# Designing a minibinder for a HigA antitoxin

The target is a HigA family addiction module antitoxin from Bacteroidales.

Target sequence: MIINIEGVNSRMIANNLTASQPMHPGELLKDELEARGISQKAFSEEIGIRPSIISEIIHGKRSISIEYAMLFEAALDIDADFWLKLQSDYDKEVVKANKSFMQRLNEIRKVAAFL

Starting binder: MSEKNELALEIMGNARFYYRNAPDYEVVLEEIEELIVEAKKKGDKKALFILKTLYEVVKEKLEKEEKKQQ

Co-folded model of the target and the binder:
Amino acid sequence: MIINIEGVNSRMIANNLTASQPMHPGELLKDELEARGISQKAFSEEIGIRPSIISEIIHGKRSISIEYAMLFEAALDIDADFWLKLQSDYDKEVVKANKSFMQRLNEIRKVAAFL
Amino acid sequence: MSEKNELALEIMGNARFYYRNAPDYEVVLEEIEELIVEAKKKGDKKALFILKTLYEVVKEKLEKEEKKQQ
């Protein structure tokens, strides 16, 4: 389905998107399966993965590996690069929420700039 | 909950579109930009997260395609 909305300013996009909330890619997998009417069990059987693993991914308890991303691409026609980037971006946002770790990174940057 | 899922489903439909119909990534980027405006109007922060990621992936694919034509 293609949505065409006139009047969009294309130059405002990537550099100004700061007001987002991280979403584990497993939530997107769950939504996609529901939209297609595919049960988690049927999906697991189709791609040869135990249902418990798919459940862990959907509930945010397991990361999407390269192998799983490629399986999802084959089964759902959704690019493995997209799955992997979404997982990476999510993990980065989780780490950024750790204030003590971010403070440690800033101290390292101060020392490195002096080198 | 159910209102938030509707926009997420549109996002995934557009992700499949660029994968299947590949050659015009610029059109796909424009469509993603339109969805981003809609997500901002709705205050859908999770949709914005997904759309930013999708935009970056498609843009990287466009840049790689342009370099191959040099």

All structures and binding outcomes here are computer predictions, not measurements.

## The interface along helices 1 and 3

Q: Would the binder substitutions Y19R and K61E tighten or loosen the grip of the starting design, our first template?

A: Loosen it greatly, the prediction says. In the template, binder Tyr19 hydrogen-bonds to target Glu73, and binder Lys61 forms salt bridges with target Asp79 and Asp81. The new design cannot be placed reliably. Glutamate may repel those aspartates, but neither substitution is tested alone.

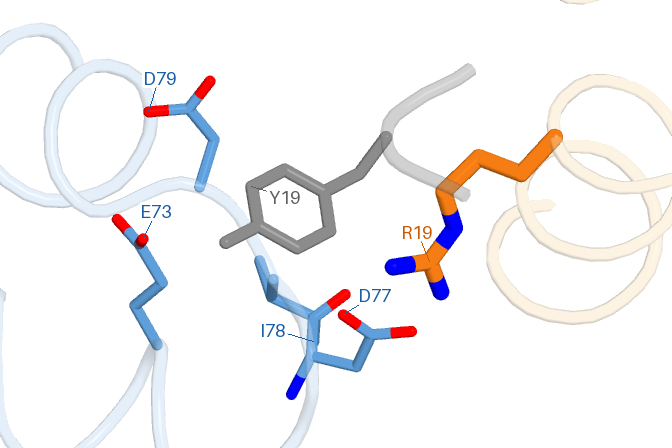
Y19R overlaid on the template's pose near target Glu73, Asp77 and Asp79, with the old side chain gray, the new one orange and target residues blue. Throughout, dashed lines are the polar contacts of just the one model drawn; the text follows the consensus of the predictions, so the two can differ.

Q: How would binding shift if the binder took on K45R and F49W?

A: It is predicted to weaken. Binder Lys45 rests against target Ser20 and Gln21, whereas Arg45 finds no lasting partner here. Replacing binder Phe49 with tryptophan gives up target Asp89 and Tyr90, among others, and reaches His24, Pro25 and Leu28. The binder moves, perhaps to accommodate the larger ring.

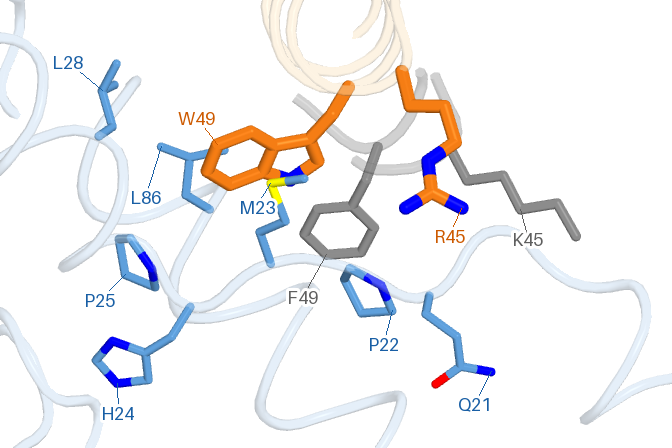
F49W and K45R beside target Gln21, Met23, Pro25 and Leu86.

Q: Does the Y19Q design bind less or more avidly than the template?

A: Less avidly, as modelled. Binder Tyr19 lies against target Glu73, Asp77 and Asp79; glutamine meets target Phe82 instead. The binder shifts, and its Arg16 loses a salt bridge to target Glu32. The broad aromatic ring may seat helix 1 better than a flexible amide does.

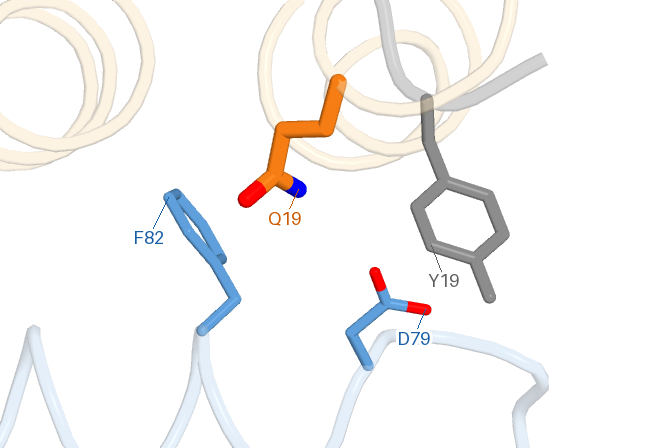
Y19Q near target Asp79 and Phe82, with the old binder overlaid on the new pose.

Q: Are K45R and T53A worth making together?

A: Probably, yes. A gain in binding is predicted, and this design becomes the template. Binder Arg45 hydrogen-bonds to the backbone of target Gln21 and leans on Met23. Binder Ala53 gives up threonine's hydrogen bond to target Asp89 but stays against Phe82 and Leu86.

The binder resettles, bringing its Met12 onto target Trp83 and Leu86, and its Ala15 onto target Phe82. A smaller residue at position 53 may let these hydrophobic surfaces fit more closely, though the credit belongs to the pair.

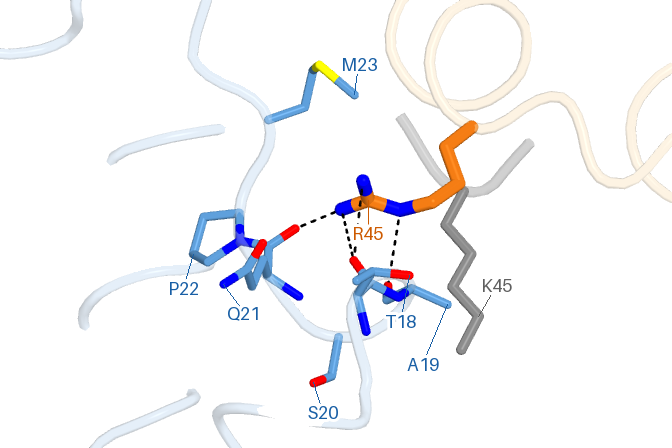
K45R beside the target stretch from Thr18 to Met23.

Q: What is the binding consequence of R16Y?

A: Reduced binding is predicted. Binder Arg16 forms a salt bridge with target Asp77, which tyrosine only grazes. This acidic spot seems to prefer a positive partner.

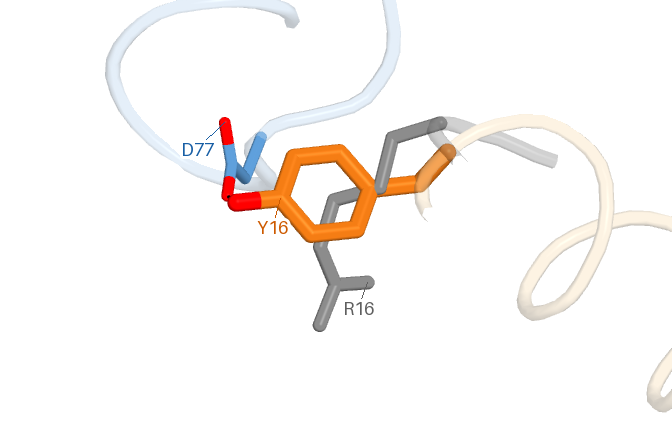
R16Y near target Asp77, with the old binder overlaid on the new pose.

## Helix 3, from end to end

Q: Would R45A tighten or loosen the grip on the target?

A: Loosen it, by prediction. Alanine loses the contacts that binder Arg45 makes with target Gln21 and Met23, and the binder shifts. This suggests that arginine's reach helps tether helix 3 to that loop.

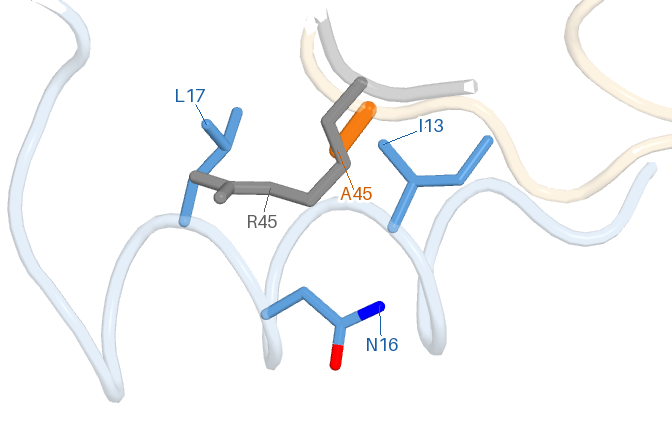
R45A with target Ile13, Asn16 and Leu17, the old binder overlaid on the new pose.

Q: How would binding shift with R45Y and F49W?

A: It is expected to weaken. Binder Tyr45 lacks arginine's hydrogen bond and merely brushes target Leu17 and Ser20. Binder Trp49 bonds to the backbone of target Gln21 but leaves Pro25, Leu28, Leu86 and Tyr90, which phenylalanine covers. The new bond may be poor compensation for that hydrophobic packing.

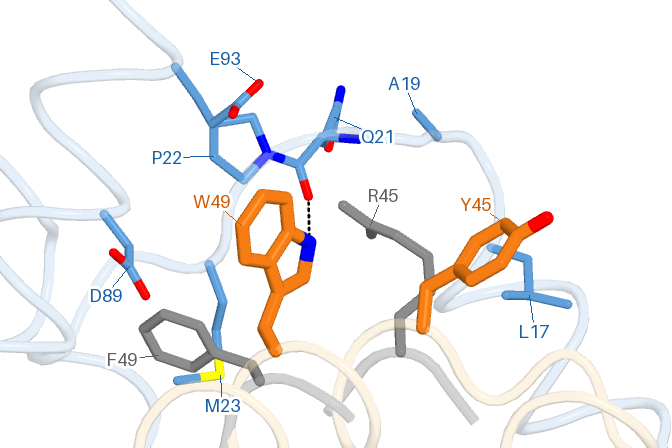
F49W and R45Y near target Leu17, Gln21 and Met23, with the old binder overlaid on the new pose.

Q: Does a design with K46H and F49Q bind less or more avidly?

A: Far less avidly, in the prediction. Histidine loses the salt bridge from binder Lys46 to target Asp31. Binder Gln49 holds only target Met23, abandoning the rest of phenylalanine's hydrophobic patch. Either loss could account for the fall.

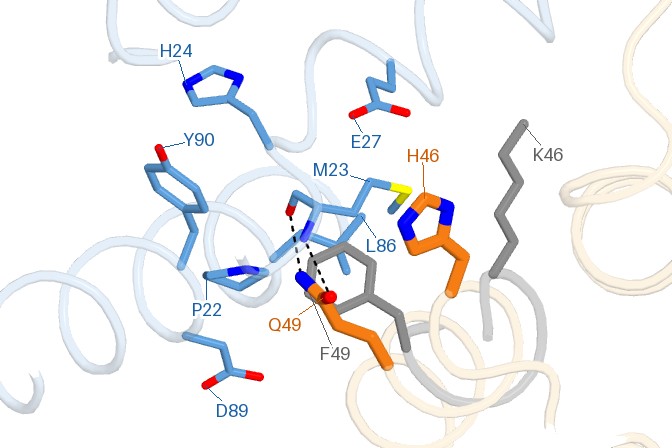
F49Q and K46H among target Met23, Glu27, Leu86 and Tyr90.

Q: Is K61R worth a try?

A: Probably, yes. Stronger binding is predicted, and the substitution joins the template. Binder Lys61 has no stable partner in the pose adopted after K45R and T53A, whereas Arg61 forms salt bridges with target Asp79 and Asp81. Its longer reach and broad charged tip plausibly suit these neighboring carboxylates. Binder Val57 also settles against target Asp81 and Phe82.

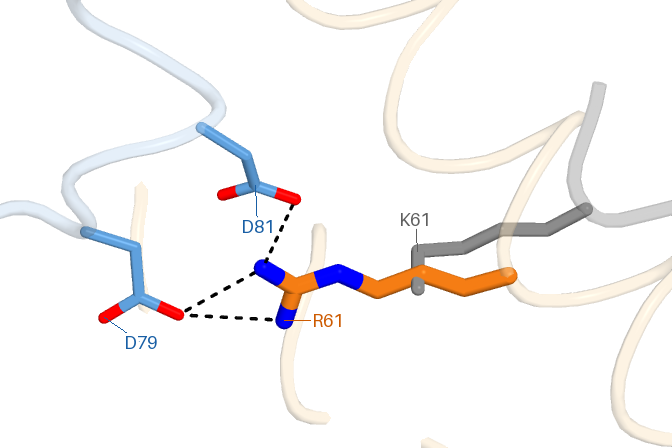
K61R beside target Asp79 and Asp81.

## The hydrophobic patch and its surroundings

Q: What do K4D and I50M together mean for binding?

A: Sharply reduced binding is predicted. Binder position 4 makes no lasting target contact either way. Binder Met50 keeps isoleucine's contact with target Leu28 and adds Met23, but the binder moves, and its Met12 leaves target Trp83. Either the longer side chain or the charge reversal could be responsible.

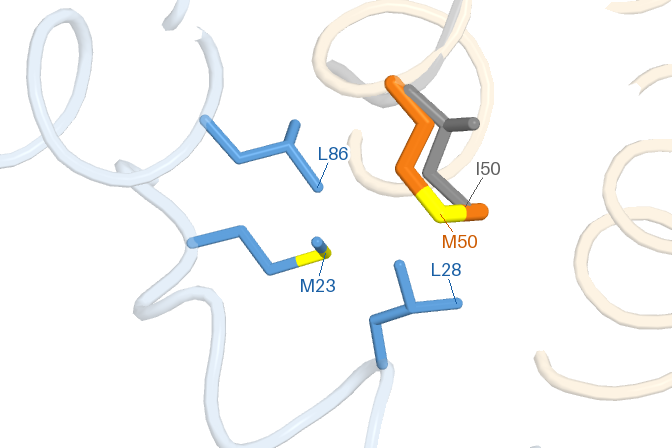
I50M near target Met23, Leu28 and Leu86, with the old binder overlaid on the new pose.

Q: Would N5E tighten or loosen the grip?

A: Loosen it greatly, as computed. Neither Asn5 nor Glu5 of the binder steadily touches the target, so direct contacts do not explain this. The binder shifts, and its Tyr19 loses a hydrogen bond to the backbone of target Asp79.

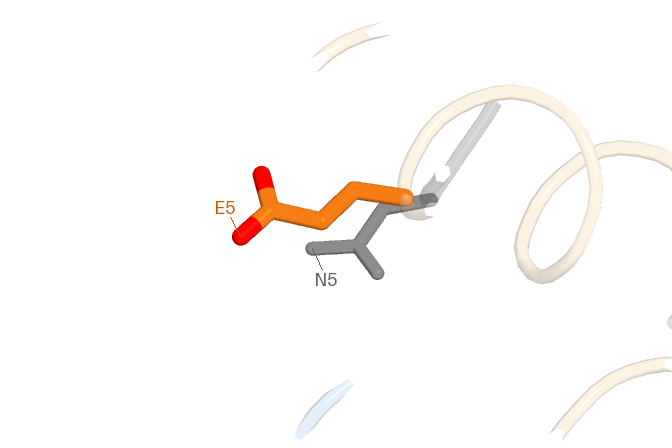
N5E, with the old binder overlaid on the new pose and no target residue close enough to draw.

Q: How would binding respond to A8Y and K42I?

A: It is predicted to weaken. Unlike alanine, binder Tyr8 reaches target Leu28 and Asp31 and hydrogen-bonds to Glu32, while binder position 42 stays out of contact. However, binder Met12 comes away from target Phe82 and Trp83, so the added contacts may cost more valuable ones.

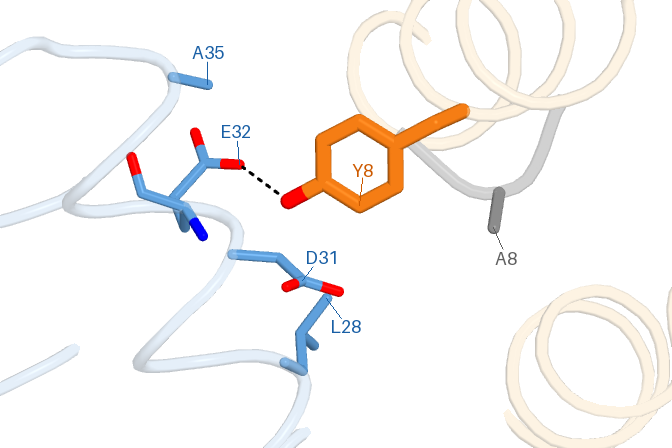
A8Y beside target Leu28, Asp31, Glu32 and Ala35.

Q: Does a design with E56M and R61L bind less or more avidly?

A: Far less avidly, by prediction. In the template, binder Glu56 lies against target Lys85, though close to the like-charged Asp89, and binder Arg61 pairs with target Asp79 and Asp81. No dependable pose emerges for the new design. Leucine cannot form salt bridges, a plausible cause, but methionine may contribute.

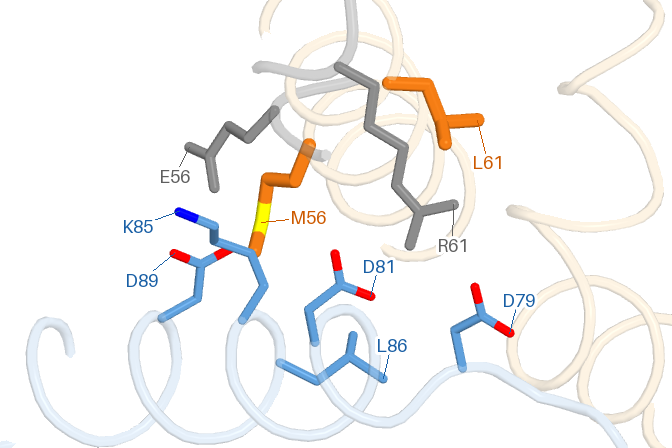
E56M and R61L overlaid on the template's pose near target Asp79, Asp81, Lys85 and Asp89.

## Along helix 1

Q: Are A8Y and R16M worth combining?

A: Probably not; binding is predicted to fall steeply. Binder Tyr8 again meets target Leu28 and Asp31. Binder Met16 only skims target Asp77 and Ile78, without arginine's salt bridge. Added bulk and lost charge may both matter.

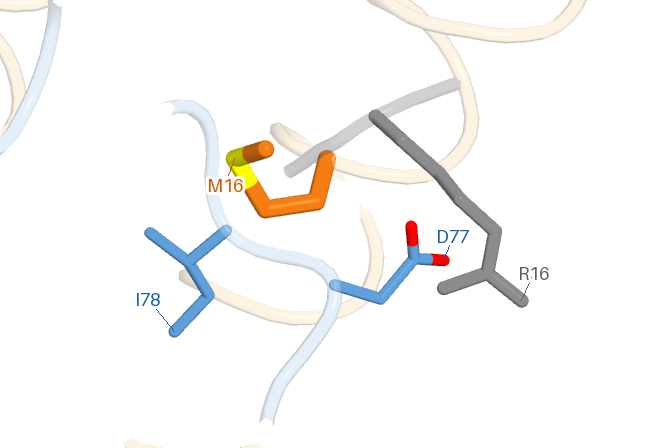
R16M near target Asp77 and Ile78, with the old binder overlaid on the new pose.

Q: What does A8Y alone do to binding?

A: Greatly reduced binding is predicted. Binder Tyr8 hydrogen-bonds to target Glu32, yet the binder moves, parting its Met12 from target Trp83 and breaking its Arg16 salt bridge to target Asp77. Every design with Tyr8 loses that Trp83 contact, suggesting that the ring displaces helix 1.

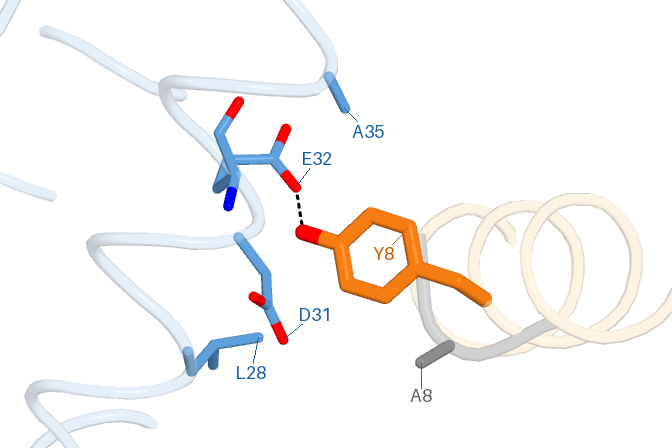
A8Y near target Leu28, Asp31 and Glu32, with the old binder overlaid on the new pose.

Q: Would E10K tighten or loosen the grip?

A: Loosen it considerably, as modelled. Binder position 10 has no regular target partner before or after. The binder shifts, its Ala15 leaving target Phe82 and its Phe49 leaving target Pro25, but the contacts do not reveal why.

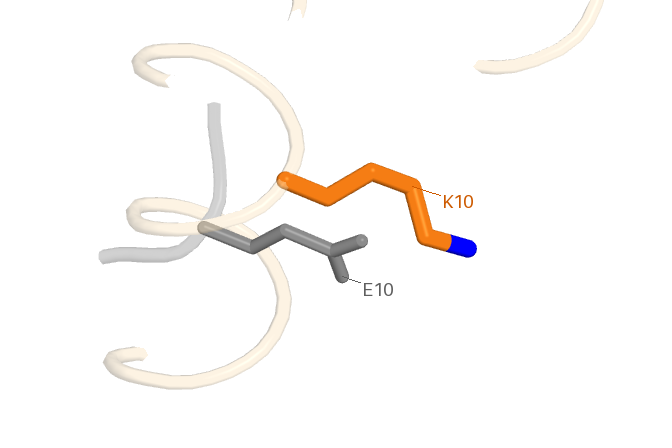
E10K, with the old binder overlaid on the new pose and no target residue close enough to draw.

## The whole interface

The best design carries K45R, T53A and K61R. It has a confidently modelled interface and is predicted to bind far better than the start.

Final binder: MSEKNELALEIMGNARFYYRNAPDYEVVLEEIEELIVEAKKKGDRKALFILKALYEVVKERLEKEEKKQQ

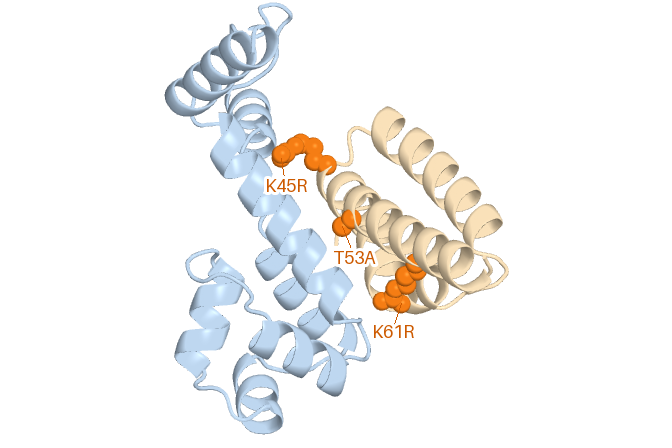
The final complex, with the target pale blue, the binder pale orange, and the K45R, T53A and K61R side chains as orange spheres.

The predictions favor a hydrophobic center: binder Met12 against target Leu28, Ile78, Phe82 and Trp83, and binder Phe49 against target Met23, Pro25, Leu86 and Tyr90. Small Ala53 on the binder is favored together with Arg45, which reaches the backbone of target Gln21, and aromatic Tyr19 on the binder suits target Asp79 and Phe82.

Around that center, they favor positive side chains facing acidic ones: binder Arg16 at target Asp77, binder Arg61 at target Asp79 and Asp81, and, less certainly, binder Lys46 at target Asp31.

They disfavor tyrosine at binder position 8, glutamine at 19, and giving up arginine at 16 or 45. Replacing binder Phe49 or Ile50, or removing the positive charge at 61, also looks costly, though only paired substitutions show this. Even charge changes without direct target contact, such as N5E and E10K, can sharply lower predicted binding.